The binder covered a surface rich in arginine on a BrnT family toxin from Methylobacteriaceae. The site took in helical lysine and arginine side chains, strands bearing a threonine and a tryptophan, and the neighbouring loops. All structures and changes in binding described here were computed, not measured.

Target sequence: MDFEFDPAKDARVRAQRGFGFADAVAIFAGPVLERRDTRQEYGEVRIIATGQARGVFYTVVYTDRGAVRRIITAWPANEKERAAWHASR

Starting 90-residue minibinder: QIDLIESPYASLEEQRAAAEIVVAFLEKNGYTPVRAQALAPDPEGDPAVDFKVELDNGKVAFFALPPDSDSVNLRVDGKNYFLDENGELQ

A model of the two together, with the target as the first chain:
């Protein structure tokens, strides 16, 4: 699985949220809980995935383009997202 | 002063509540917030709403309000704080 993302967005997330997309995409090496993001008409299928990497929970929004996964954004998983992930185990 | 933005992801009420939680936490912890301001929506449609908080010492804090969340992620002085709806650390 190859990942891509906007470097300018990654820089903003690092500055504002304290981690980068390279940290967040590590969740895909283990179990993830996914749902489709239907909040807006994006013109593509967007997935919201919650998972754990090295003891940290992240939620990642992505869209797949063939074999490449484009990362739209990521944030630290909130309590509801972590609880849902645990319940899905 | 709290400046909000029209967003499909968070109502003005949700944004104001989050900003008030963050301002109160910063004041309790020795900071003096001057202005909290919602940042422009991300062009690719990030559902988390970001805010900048200007402090009286010229420093800036940031916080994010993820969609459907009762909590906020605050970053100030290189540290992250996760605040619940009551302003308590998680």
């Amino acid at each position: 699985m190859d990942f891509e993302f906007d470097p300018a967005k990654d820089a903003r997330v690092r500055a504002q949220r304290g981690f980068g997309f390279a940290d967040a995409v590590a969740i895909f090496a283990g179990p993830v809980l996914e749902r489709r993001d239907t909040r807006q008409e994006y013109g593509e299928v967007r997935i919201i995935a919650t998972g754990q990497a090295r003891g940290v929970f992240y939620t990642v929004v992505y869209t797949d383009r063939g074999a490449v996964r484009r990362i739209i954004t990521a944030w630290p998983a909130n309590e509801k997202e972590r609880a849902a992930w645990h319940a899905s185990r | 002063q709290i400046d909000l933005i029209e967003s499909p992801y968070a109502s003005l009420e949700e944004q104001r509540a989050a900003a008030e939680i963050v301002v109160a936490f910063l004041e309790k912890n020795g900071y003096t917030p001057v202005r909290a301001q919602a940042l422009a929506p991300d062009p690719e449609g990030d559902p988390a709403v970001d805010f900048k908080v200007e402090l009286d010492n010229g420093k800036v804090a940031f916080f994010a309000l993820p969609p459907d969340s009762d909590s906020v992620n605050l970053r100030v002085d290189g540290k992250n704080y996760f605040l619940d709806e009551n302003g308590e650390l998680q």

Each mutant was made from, and compared with, the reference, meaning the best design so far. Mutations were carried forward only where stated.

Y9F/D50W changed the binder's loop residue Y9, which touched target R39 and Q40 and hydrogen-bonded to Y42, and its strand 3 residue D50, which paired with target R17. The mutant was predicted to stick less well than the reference. F9 kept its neighbours without the hydrogen bond, and W50 lay against target R17 and W75 without the salt bridge. Either loss could have been responsible.

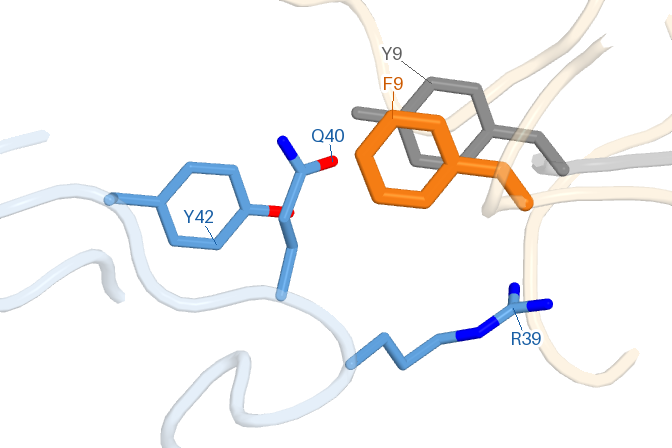
Y9F beside target R39, Q40 and Y42, with the old side chain gray, the new one orange and target residues blue. These views use one predicted model apiece and draw its polar contacts as dashes; the text counts only contacts that most of the models share.

P66K replaced a loop proline resting on target W75. Under this mutation, modelled binding was worse. K66 still met W75 and paired with target E81, but binder P67 and N73 lost contact with target W75 and P76, respectively. The proline may have held the loop in a useful shape.

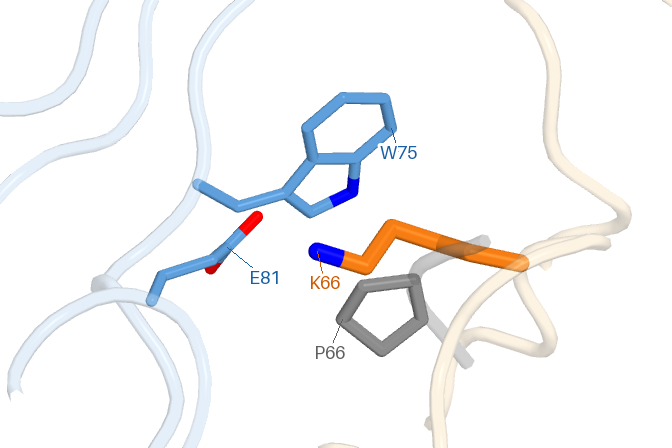
P66K with target W75 and E81.

A64L enlarged a strand 4 residue that only grazed target R17. Predicted affinity rose, and this mutant became the reference. L64 lay against target R17 and W75, probably filling space between the arginine's aliphatic stem and the indole ring.

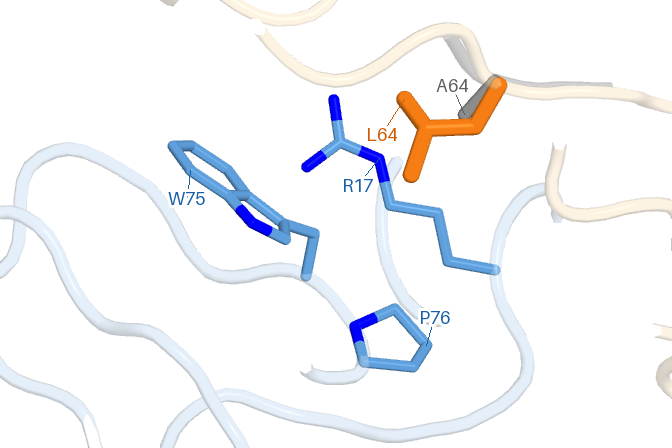
A64L with target R17, W75 and P76.

D68E/F82S altered a loop aspartate paired with target R39 and a strand 6 phenylalanine against target P76 and A77. This binder was predicted to stick better, and both mutations entered the reference. E68 kept the salt bridge and also lay along R39, S82 had no stable partner, and binder N73 regained target P76. Glutamate's longer reach may have helped, but neither mutation was tested alone.

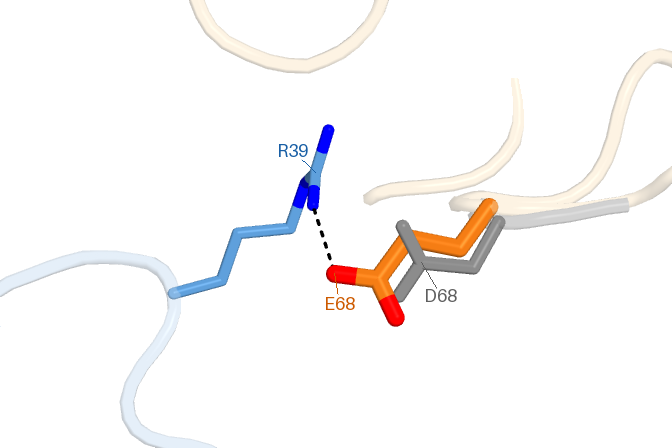
D68E with target R39.

D46L replaced a loop aspartate that formed salt bridges with target K9 and R17 and a hydrogen bond with T73. Computed binding was far worse. L46 touched only K9, and nearby contacts with target R46 and W75 disappeared. Leucine is similar in shape to aspartate, so the lost charge and hydrogen bonding were the likely cause.

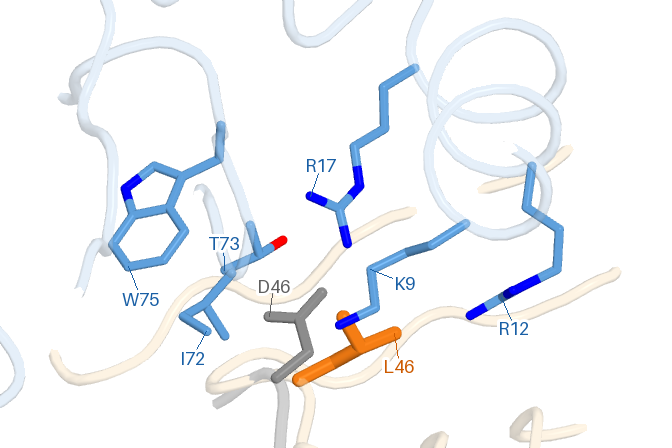
D46L with target K9, R17, T73 and W75.

R75E reversed the charge of a binder strand 5 residue lying against target R17 and G18. Predicted affinity fell. E75 made no lasting contact, and binder N80 lost its hydrogen bond to the R17 backbone. Even on this basic surface, the arginine's packing apparently mattered more than an added acid.

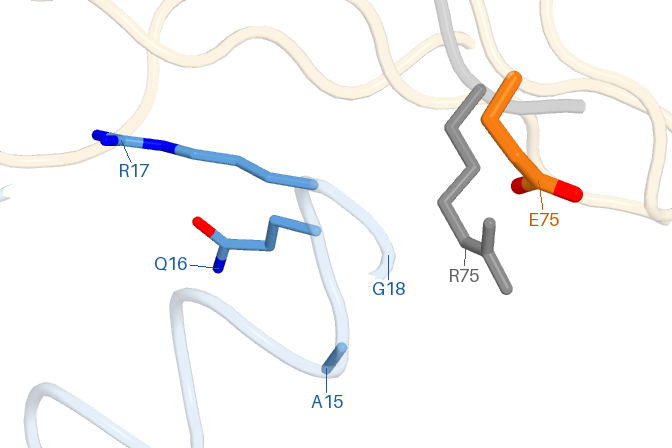
R75E with target Q16, R17 and G18.

D46E lengthened the loop acid held by target K9, R17 and T73. The mutant was expected to stick as well as the reference. E46 preserved the salt bridges and the hydrogen bond, suggesting that the site could accept extra length if the carboxylate remained.

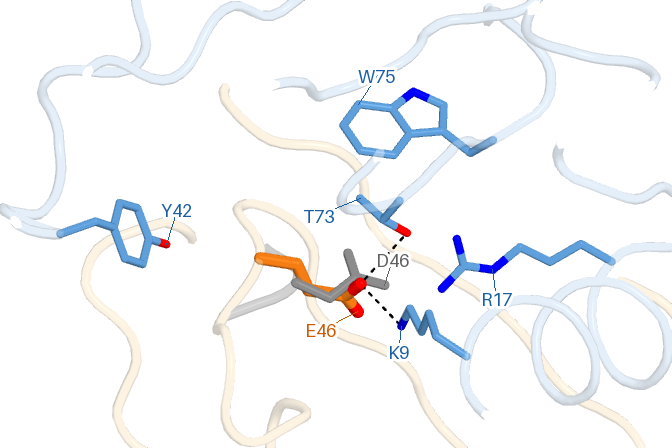
D46E with target K9, R17, T73 and W75.

L39H/D46W changed a binder loop leucine that brushed target Q16, along with the aspartate engaging target K9, R17 and T73. Modelled binding was much worse. The complex could not be placed reliably, so no new contacts could be read. Exchanging the acid for a bulky ring was a plausible cause, though L39H may have contributed.

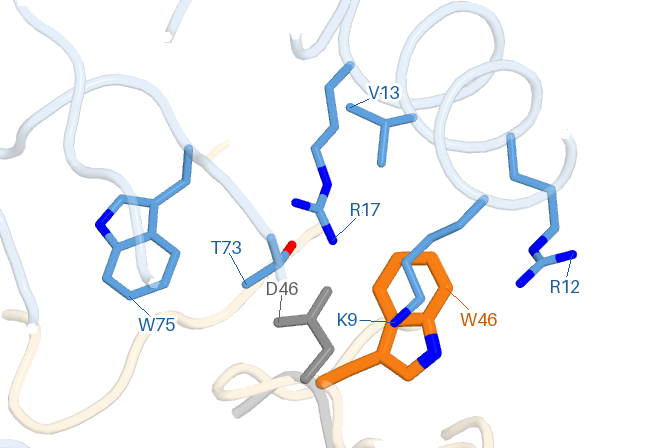
D46W with target K9, R12, R17 and T73.

Y9V shortened the loop tyrosine, which in this reference touched target R39 and Q40 and made a backbone hydrogen bond to R39. Predicted affinity was essentially unchanged. V9 retained only packing against R39, so the aromatic ring appeared dispensable.

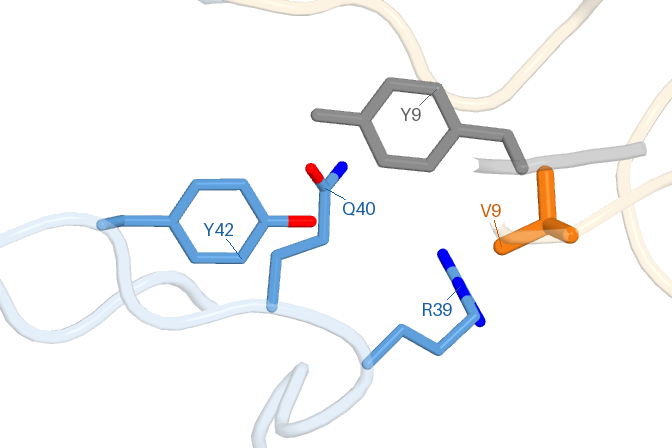
Y9V with target R39, Q40 and Y42.

S71D replaced a loop serine in marginal contact with target N78. This binder was predicted to hold about as well as the reference. D71 settled against N78 and hydrogen-bonded to the backbone of target E79. The cost of stripping water from a carboxylate may have offset these gains.

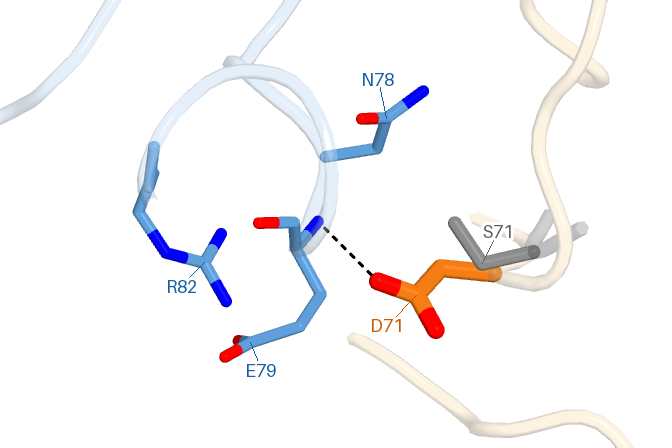
S71D with target N78, E79 and R82.

A48E/P67D changed two loop residues touching target W75, with the proline also meeting target R39. Computed binding was worse. E48 engaged target K9, R17 and T73, while binder D46 lost its salt bridge to R17. D67 paired with target R35 and R39 but sat near the like charge of E81. Competition between the acids, repulsion or the loss of proline's rigidity could each have outweighed the new salt bridges.

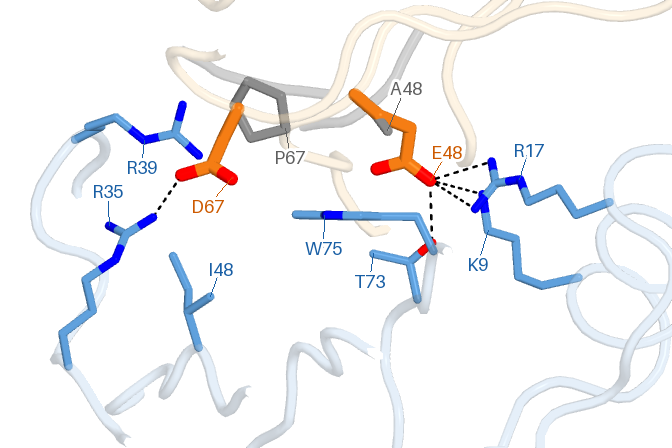
A48E/P67D with target K9, R17, R35, R39, T73 and W75.

F62Y/D70I altered a strand 4 phenylalanine against target Q16 and a loop aspartate with no consistent partner. Predicted affinity was lowered. Y62 still touched Q16, and I70 likewise found no partner, so the contacts did not explain the decline.

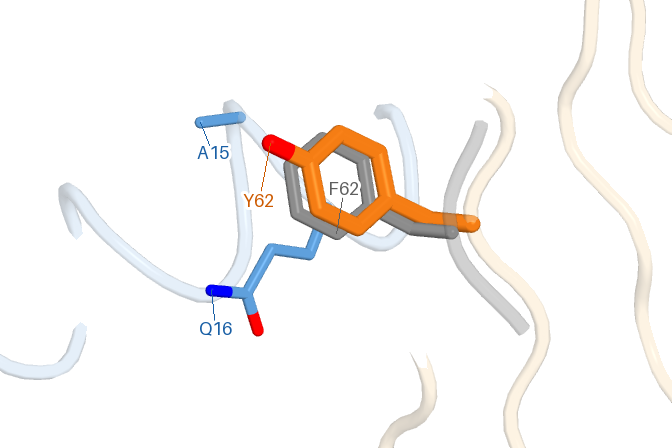
F62Y with target A15 and Q16.

D46N put an amide in place of the loop carboxylate bound to target K9, R17 and T73. The mutant was predicted to stick far less well than the reference. N46 scarcely reached those residues. Because asparagine keeps aspartate's size and can still hydrogen-bond, this pointed strongly to a need for negative charge.

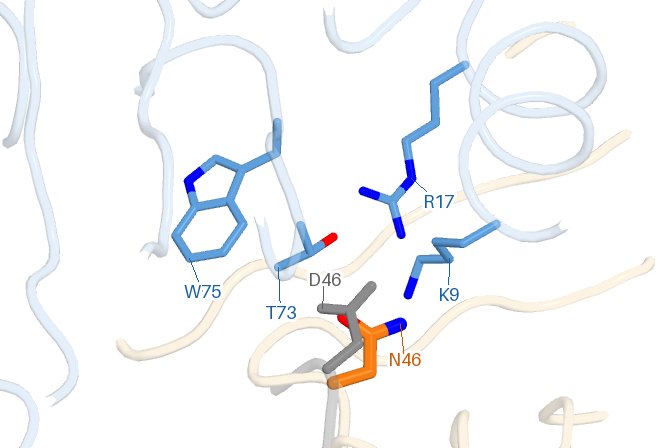
D46N with target K9, R17, T73 and W75.

P8A/D46S changed a loop proline skimming target Q40 and, again, the aspartate between target K9, R17 and T73. Modelled binding was worse. A8 rested on Q40, while S46 kept only contact with T73. The missing salt bridges were the likely cause, although the drop was milder than with D46L or D46N, and the pairing left open which mutation softened it.

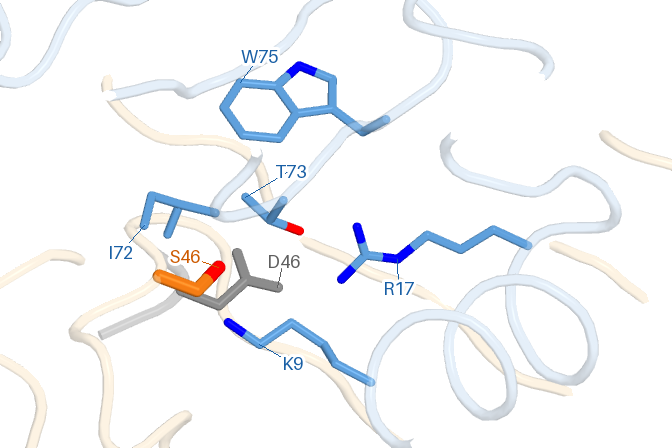
D46S with target K9, R17, T73 and W75.

D50E extended the strand 3 acid paired with target R17. Predicted affinity neither rose nor fell appreciably. E50 kept the salt bridge and also touched target Q16, suggesting that either acid could serve here.

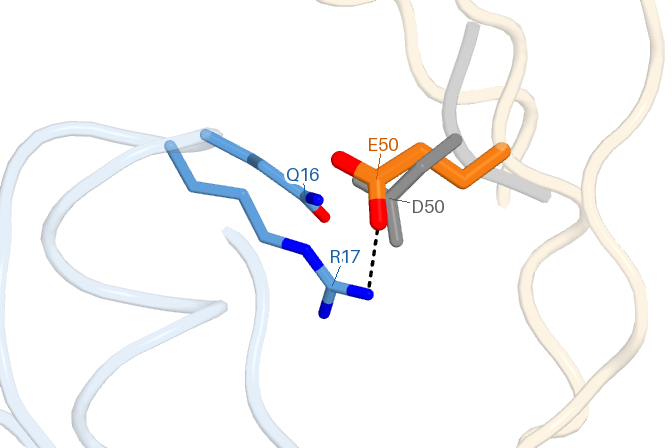
D50E with target Q16 and R17.

D42H replaced a binder loop aspartate that formed salt bridges with target K9 and R12. This binder was expected to stick about as well as the reference. H42 stayed against K9 and hydrogen-bonded to target D6, while target R12 found new partners in binder D50 and the A40 backbone. That rearrangement may have compensated for the lost charge.

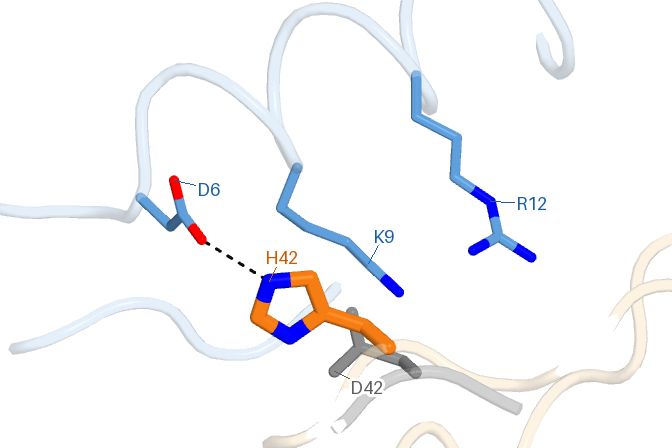
D42H with target D6, K9 and R12.

S82Q lengthened the binder's strand 6 serine, which had no persistent contact with the target. Predicted binding improved, and the mutation was kept. Q82 hydrogen-bonded to the backbone of target A77 and to target R82. Its amide probably reached polar groups too distant for serine, making bonds that the original phenylalanine side chain could not form.

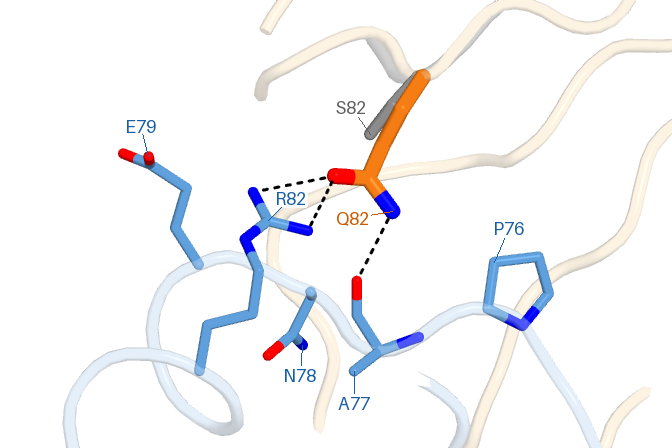
S82Q with target P76, A77, N78 and R82.

That mutant was the best design overall, differing from the start by A64L/D68E/F82Q. Its predicted binding was far better than that of the starting binder, and its interface was modelled with confidence.

Final sequence: QIDLIESPYASLEEQRAAAEIVVAFLEKNGYTPVRAQALAPDPEGDPAVDFKVELDNGKVAFFLLPPESDSVNLRVDGKNYQLDENGELQ

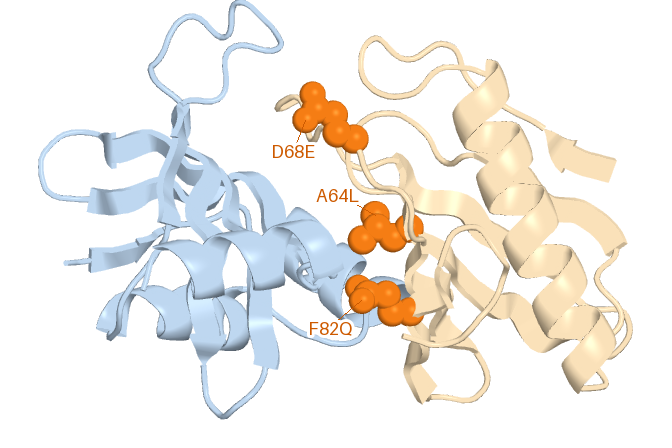
The final complex, with the target pale blue, the binder pale orange and the side chains of A64L/D68E/F82Q as orange spheres.

Above all, the predictions favored a carboxylate at binder position 46, either aspartate or glutamate, facing target K9, R17 and T73. Other binder acids met the surrounding arginines: D50 or E50 paired with target R17, E68 with target R35 and R39, and E44, which was never varied, with target R65 and R70. The preference for glutamate at 68 remained tentative, because it arrived together with F82S.

Around target W75, the predictions favored nonpolar packing, with leucine at binder position 64, proline at 66 and, less certainly, the original A48 and P67. They also favored keeping binder R75 against target R17 and G18, and placing a long polar side chain, glutamine, at binder position 82. Binder positions 9, 42 and 71 tolerated the single mutations tried.

The changes to avoid were removing the charge at binder position 46 and adding charges merely because an opposite one lay nearby. New salt bridges did not improve predicted binding in mutants that also disturbed existing packing or drew a partner away from binder D46.